The target is a type II toxin-antitoxin system RelE/ParE family toxin from Streptosporangiaceae.

Target sequence: MYSIVEPDPVAQEQIAALPDDALRYLAGVLDLIELEPWAGGPQSPSKPDGNMRVMPFGERGLVTYFALEPQREVYIVRVQWI

Starting minibinder: MSEEMKKAVERVFEYALELVKKYAKDDPYTLSISDIFSDDNEILININLIIYRGGKKIRVYDAVYITDDAEIEIVLSSVKELN

This is the structural model for those sequences.
């Protein structure tokens, strides 16, 4: 199980700007990320095993995060609601 | 870290100086470049440029991802007036 550390400062601002239903979907996907960070797709297709991962949430959300090994931590890089 | 990745990091530093030229002009600024993560396979760098203009702060912020094939991807880019 991984621990989510303090997110990137800009990611924190992106989260704060989300509507309430997007925040509920995000909370769910963050739980999944803590359990299985490698379930997300790679940020770079040429690096399928790379530590930077992307996971959708809700109908419009993407969260980009970095798995910090060996610490078993997750750094949230970017949160988008399109 | 490979020589190609070192060259990629150097290009990121050059890019950060271009941000200074583009946004700060003659205004006072601070520039911070930090690695969030760095090993032989992947690097994640923050560029944090704070410009002091008319009693306000403007933040120019990039997160830059470098992989072991020396590809450079700007995964986050933000310009924001603080306070």
């Amino acid at each position: 199980m991984y621990s989510i550390v303090e997110p990137d400062p800009v990611a924190q601002e992106q989260i704060a700007a989300l509507p309430d239903d997007a925040l509920r979907y995000l909370a769910g996907v963050l739980d999944l990320i803590e359990l299985e960070p490698w379930a997300g797709g790679p940020q770079s297709p040429s690096k399928p095993d790379g530590n930077m991962r992307v996971m959708p949430f809700g109908e419009r959300g993407l969260v980009t995060y970095f798995a910090l090994e060996p610490q078993r931590e997750v750094y949230i890089v970017r949160v988008q609601w399109i | 870290m490979s020589e190609e990745m070192k060259k990629a990091v150097e290009r990121v530093f050059e890019y950060a100086l271009e941000l200074v030229k583009k946004y700060a002009k003659d205004d006072p600024y601070t520039l911070s470049i930090s690695d969030i993560f760095s090993d032989d396979n992947e690097i994640l760098i923050n560029i944090n440029l704070i410009i002091y203009r008319g009693g306000k702060k403007i933040r120019v912020y990039d997160a830059v991802y470098i992989t072991d094939d020396a590809e450079i991807e700007i995964v986050l880019s933000s310009v924001k007036e603080l306070n």

All structures and outcomes here are computed, not measured: a prediction model's interface score decides each comparison.

## Trial 1

The first changes are F37L, L44Y, Y61K and A63I, and the variant is far inferior by the score to the start, which remains the running best. Originally, binder F37 on strand 1 and L44 on strand 2 both touch target F66. On strand 3, Y61 hydrogen-bonds to target D8, while A63 only grazes target V77. The variant cannot be placed reliably, so its contacts are unknown.

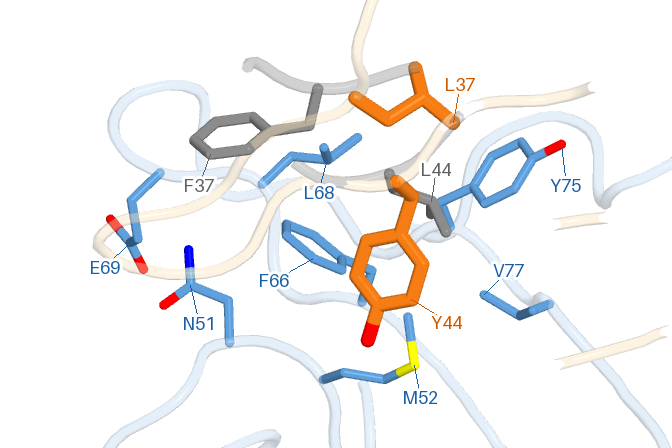
F37L and L44Y overlaid on the earlier pose near target M52, F66, L68 and Y75, with old side chains gray, new ones orange and target residues blue. Only one of the repeated predictions is pictured each time, with dashes for its possible hydrogen bonds; a bond that most other predictions lack is treated as absent in the text.

## Trial 2

E42N, R59V, D69N and V75M together prove far inferior. In the running best, binder R59 on strand 3 forms a salt bridge with target E13, which valine cannot supply. Binder V75 on strand 4 rests against target Q43 and M52, where methionine may fit poorly. With no trustworthy new pose, both explanations are tentative.

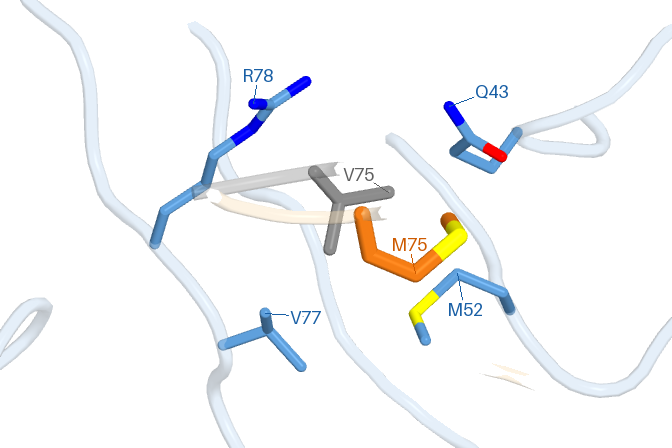
V75M beside target Q43, M52, V77 and R78.

## Trial 3

With I36N, R59M, Y61I and K80R, the score falls sharply. Asparagine puts a polar group where binder I36, on strand 1, meets target Y75. Methionine lacks the charge that pairs with target E13, and isoleucine lacks a hydroxyl for target D8. Any of these could matter, since the variant's placement is uncertain.

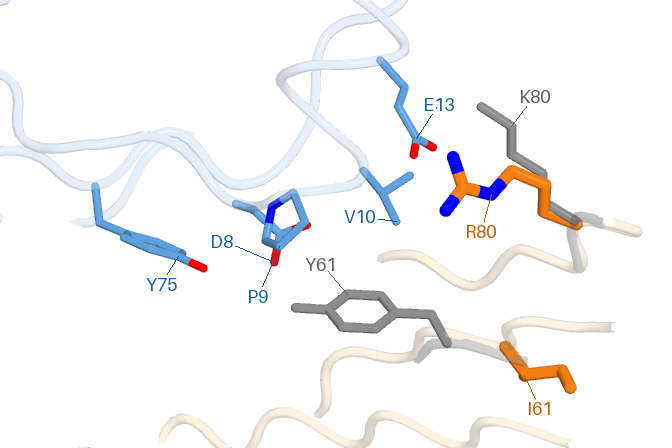
Y61I and K80R on the earlier pose, near target D8, V10 and E13.

## Trial 4

Combining I36L, L44I, R59H and D68F gives a greatly inferior design, without a dependable pose. The first two changes keep hydrophobic character but alter shape beside target Y75. The others probably compromise the salt bridges from binder R59 to target E13 and from binder loop residue D68 to target K47.

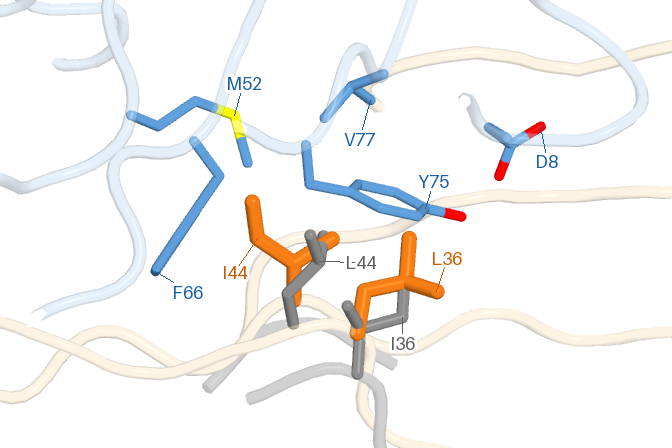
L44I and I36L on the earlier pose, near target F66 and Y75.

## Trial 5

Y65I, D68I, E73D and K80E are, as a set, far inferior by the score. Binder Y65 on strand 3 ordinarily lies against target M52 and F66. On strand 4, E73 hydrogen-bonds to target Q43 and K80 pairs with target E13. Losing the ring or reversing the charge beside E13 could be costly, though the new arrangement is unresolved.

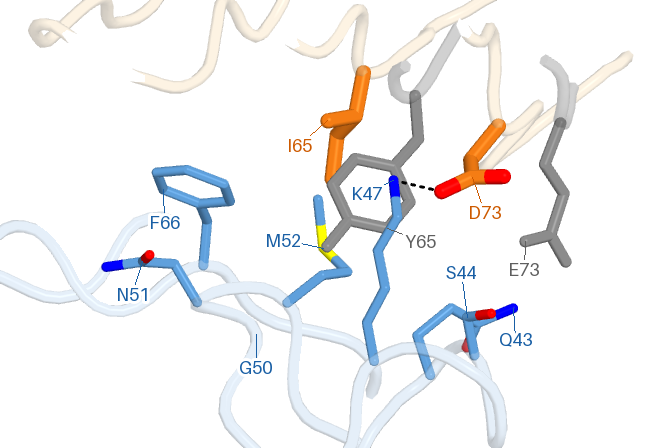
Y65I and E73D among target Q43, S44, M52 and F66.

## Trial 6

Next come I36V, E42P, L44F and K80R, which score far below the running best. Binder E42 on strand 2 touches target G50 and F66 and hydrogen-bonds to the backbone of target N51. Proline has no backbone NH and often distorts strands, making it a suspect, but no reliable pose supports this.

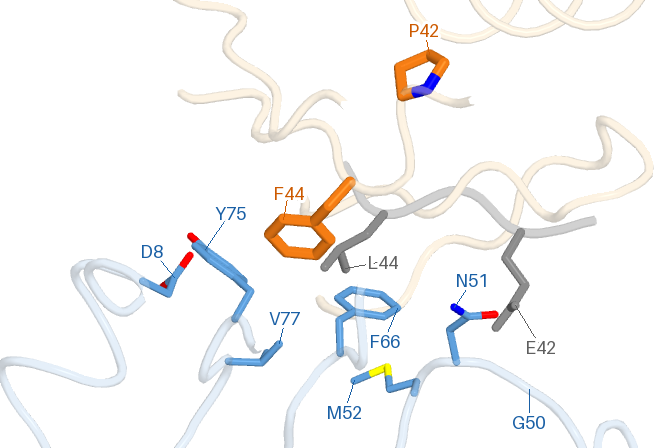
L44F and E42P near target G50, N51, F66 and Y75.

## Trial 7

L44D is tried alone and is far inferior. Binder L44 sits against target M52, F66 and Y75, a largely hydrophobic patch. Aspartate there would presumably shed water without gaining a charged partner. This one change is enough to leave the model unsure where the binder goes.

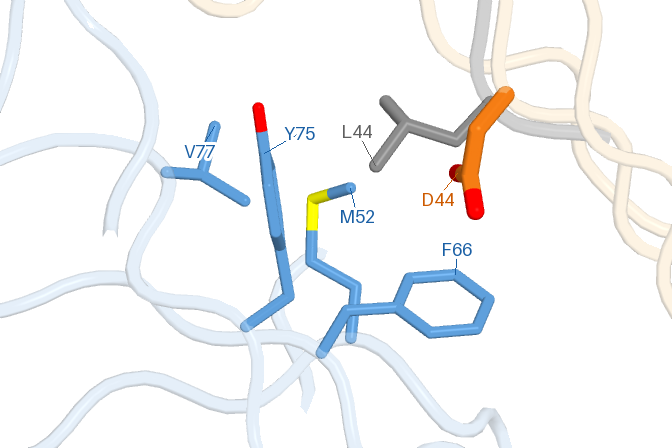
L44D on the earlier pose, facing target M52, F66, Y75 and V77.

## Trial 8

A variant carrying E42T, R59I, V75M and K80R ranks as greatly inferior, and its docking is uncertain. It alters three of the positions from trial 2, again removing a positive partner for target E13 and lengthening the side chain beside target M52. A shared cause is plausible but not isolated.

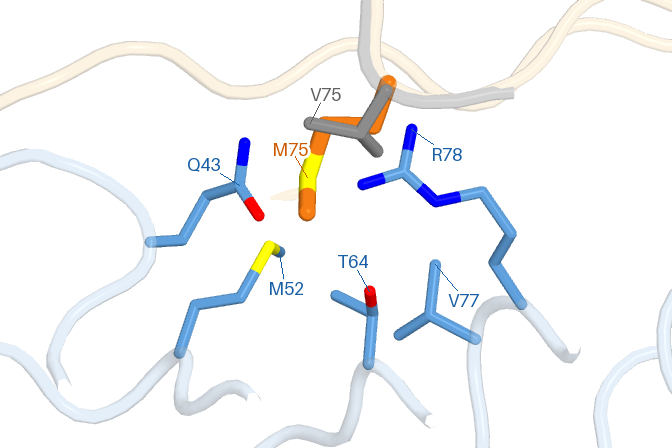
V75M on the earlier pose, near target Q43, M52 and R78.

## Trial 9

For L44K, R59A, Y65F and D69E, the result is far inferior by the score. Y65F keeps the ring near target F66, and D69E keeps the acid near target K47. Charging binder position 44 looks more disruptive, as does truncating R59, although the model offers no firm pose to check.

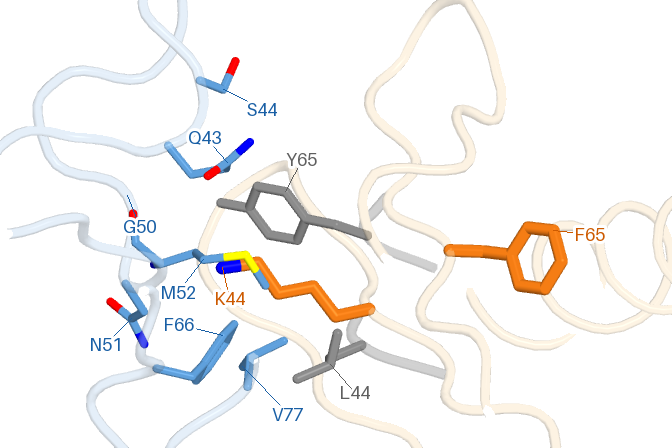
L44K and Y65F on the earlier pose, around target M52, F66 and V77.

## Trial 10

The single change N46L is far superior by the score and becomes the running best. Binder N46 on strand 2 has no consistent partner, whereas leucine lies against target Y75. Nearby contacts rearrange: binder I36 replaces F37 against target F66 and L68, binder S38 gains a hydrogen bond to target N51, and binder L44 leaves target M52. The benefit may come from the new hydrophobic contact, this resettling, or both.

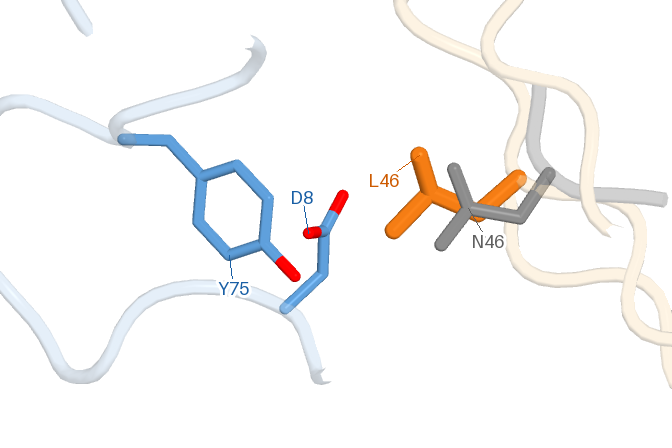
N46L beside target D8 and Y75.

## Trial 11

K22E, D35M, L46N and S78N yield a superior design, and all are carried forward. Binder positions 22 on helix 1 and 35 on strand 1 make no lasting target contact before or after. On strand 4, N78 rests on target V10, which serine only brushed. Binder L44 gains contact with target V77 and binder K80 with target E13, while binder S38 loses contacts.

Notice that restoring N46 gives up the packing against target Y75. Leucine is therefore dispensable in this combination, and the contacts do not clearly explain why.

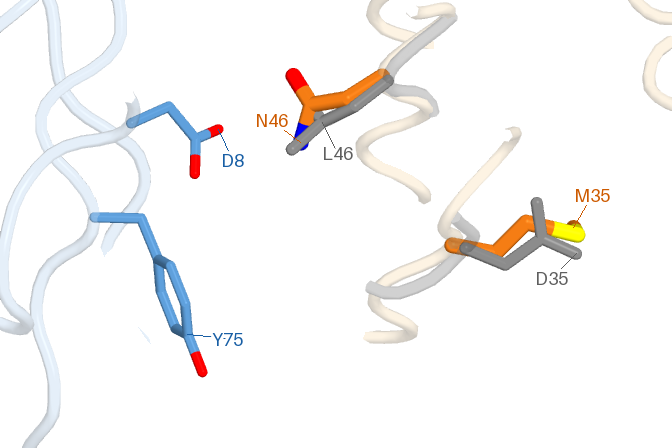
L46N and D35M with target D8 and Y75.

## Trial 12

I43V, R59M, Y61N and L76Q leave the design far inferior to the running best. Binder position 43 on strand 2 still only skims target F66. On strand 4, Q76 trades contact with target V10 for hydrogen bonds to target Q14 and the V77 backbone. Meanwhile, binder M59 loses the salt bridge to target E13, and N61 the hydrogen bond to target D8. These losses may outweigh the new bonds.

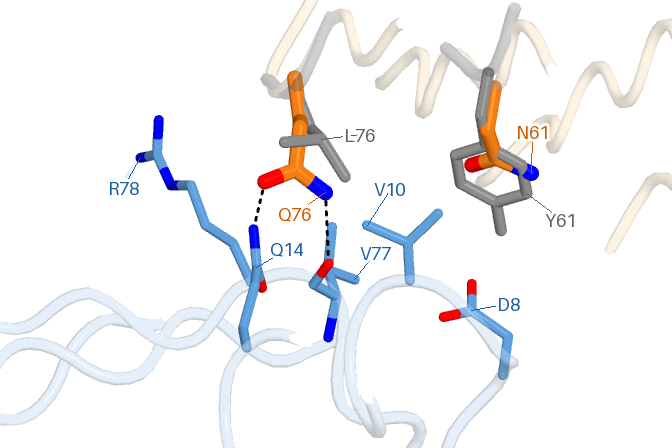
L76Q and Y61N near target D8, V10, Q14 and V77.

## Trial 13

The changes I43L, L44W, D68H and D69K are far inferior by the score, with no settled pose. Tryptophan may be too bulky where binder L44 meets target F66 and V77. Binder D68 and D69 both form salt bridges with target K47 in the running best, so replacing them probably removes attraction and adds repulsion.

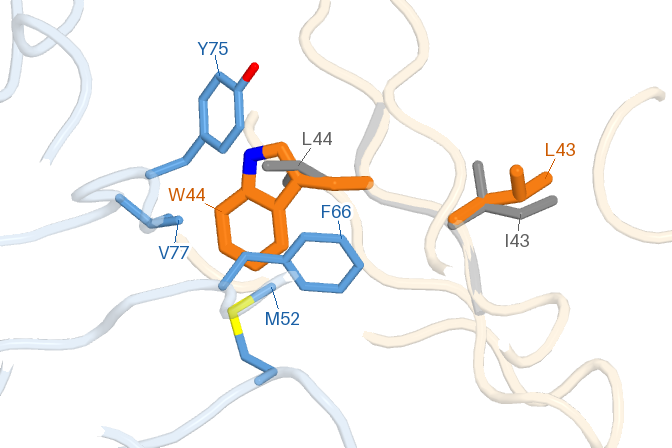
L44W and I43L on the earlier pose, near target F66, Y75 and V77.

## Trial 14

D26K scores about level with the running best and is not kept. Neither residue in this binder loop steadily touches the target, which likely explains why even a charge reversal matters little.

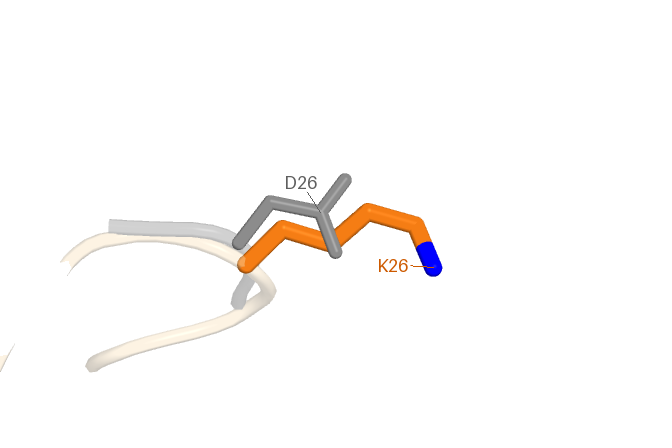
D26K, with no target residue close enough to draw.

## Trial 15

With D40T, N46Y, E73Q and V75I, the design is superior by the score and becomes the running best. Binder loop residue T40 hydrogen-bonds to target N51, which aspartate hardly reached. Binder I75 keeps valine's contact with target V77 and backbone hydrogen bond to target R78, and adds packing against target Q43 and R78. Binder S38 regains target N51 and F66.

Binder Q73 preserves a hydrogen bond to target S44, and Y46 makes only glancing contacts. T40 and I75 thus look the likelier contributors, but neither is tested alone.

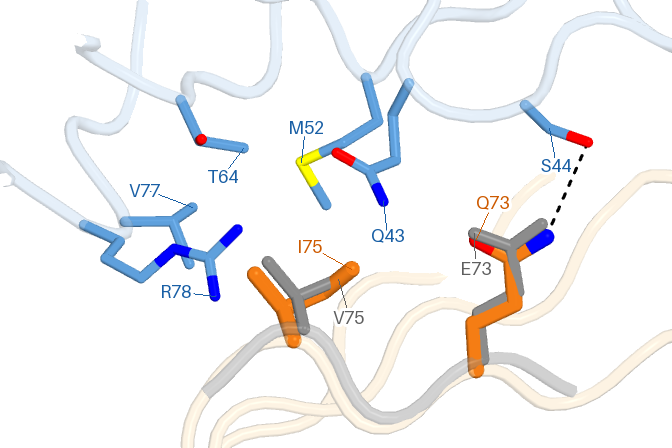
V75I and E73Q beside target Q43, S44, V77 and R78.

## Trial 16

D39W, R59V, Y61N and K80R produce a far inferior design and are dropped. Binder loop position 39 still touches target P70, and R80 retains lysine's salt bridge to target E13. However, binder V59 no longer pairs with E13, and N61 keeps target V10 but loses target D8. The same losses occur in trial 12, suggesting that one or both matter.

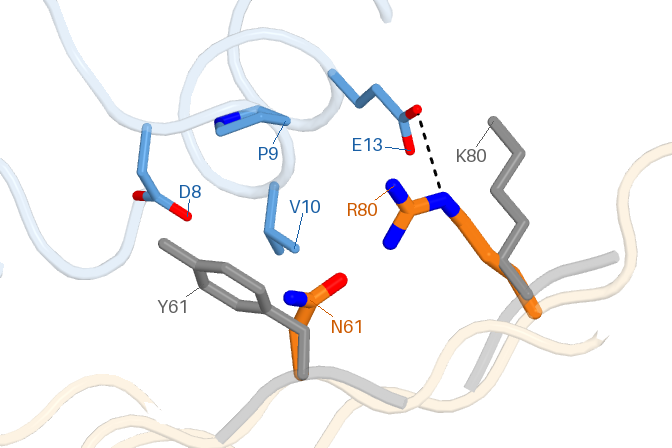
K80R and Y61N near target D8, V10 and E13.

## The overall best

The design from trial 15 is the overall best, far superior to the start by the score and with a confidently predicted interface. It carries K22E, D35M, D40T, N46Y, E73Q, V75I and S78N.

Final sequence: MSEEMKKAVERVFEYALELVKEYAKDDPYTLSISMIFSDTNEILIYINLIIYRGGKKIRVYDAVYITDDAEIQIILSNVKELN

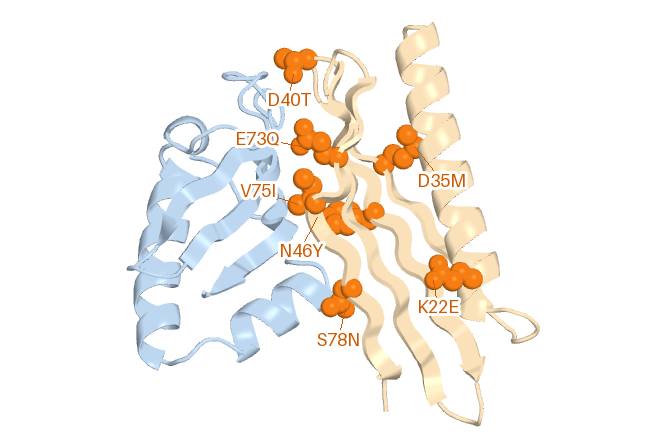
The final complex, with the target pale blue, the binder pale orange and side chains that differ from the start as orange spheres.

## What this target wants

The predictions favor a hydrophobic center on the binder's strands. Binder I36 and L44 cover target F66 and Y75, Y65 lays a ring against target M52, and the branched I75 meets target V77 while its backbone bonds to target R78. Leucine at binder position 46 helps greatly in one setting, but later superior designs carry asparagine or tyrosine.

Around that center, they favor matched polar groups: positive R59 and K80 for target E13, acidic D68 and D69 for target K47, and Y61 reaching target D8. Binder S38 and T40 offer small hydroxyl side chains to target N51, and Q73 offers an amide to target S44.

The clearest thing to avoid is aspartate at binder position 44. Every other replacement of L44, every replacement of R59, Y61, D68 or D69, and V75M also appear only in far inferior designs, although always alongside other changes, so their individual costs to predicted binding remain uncertain.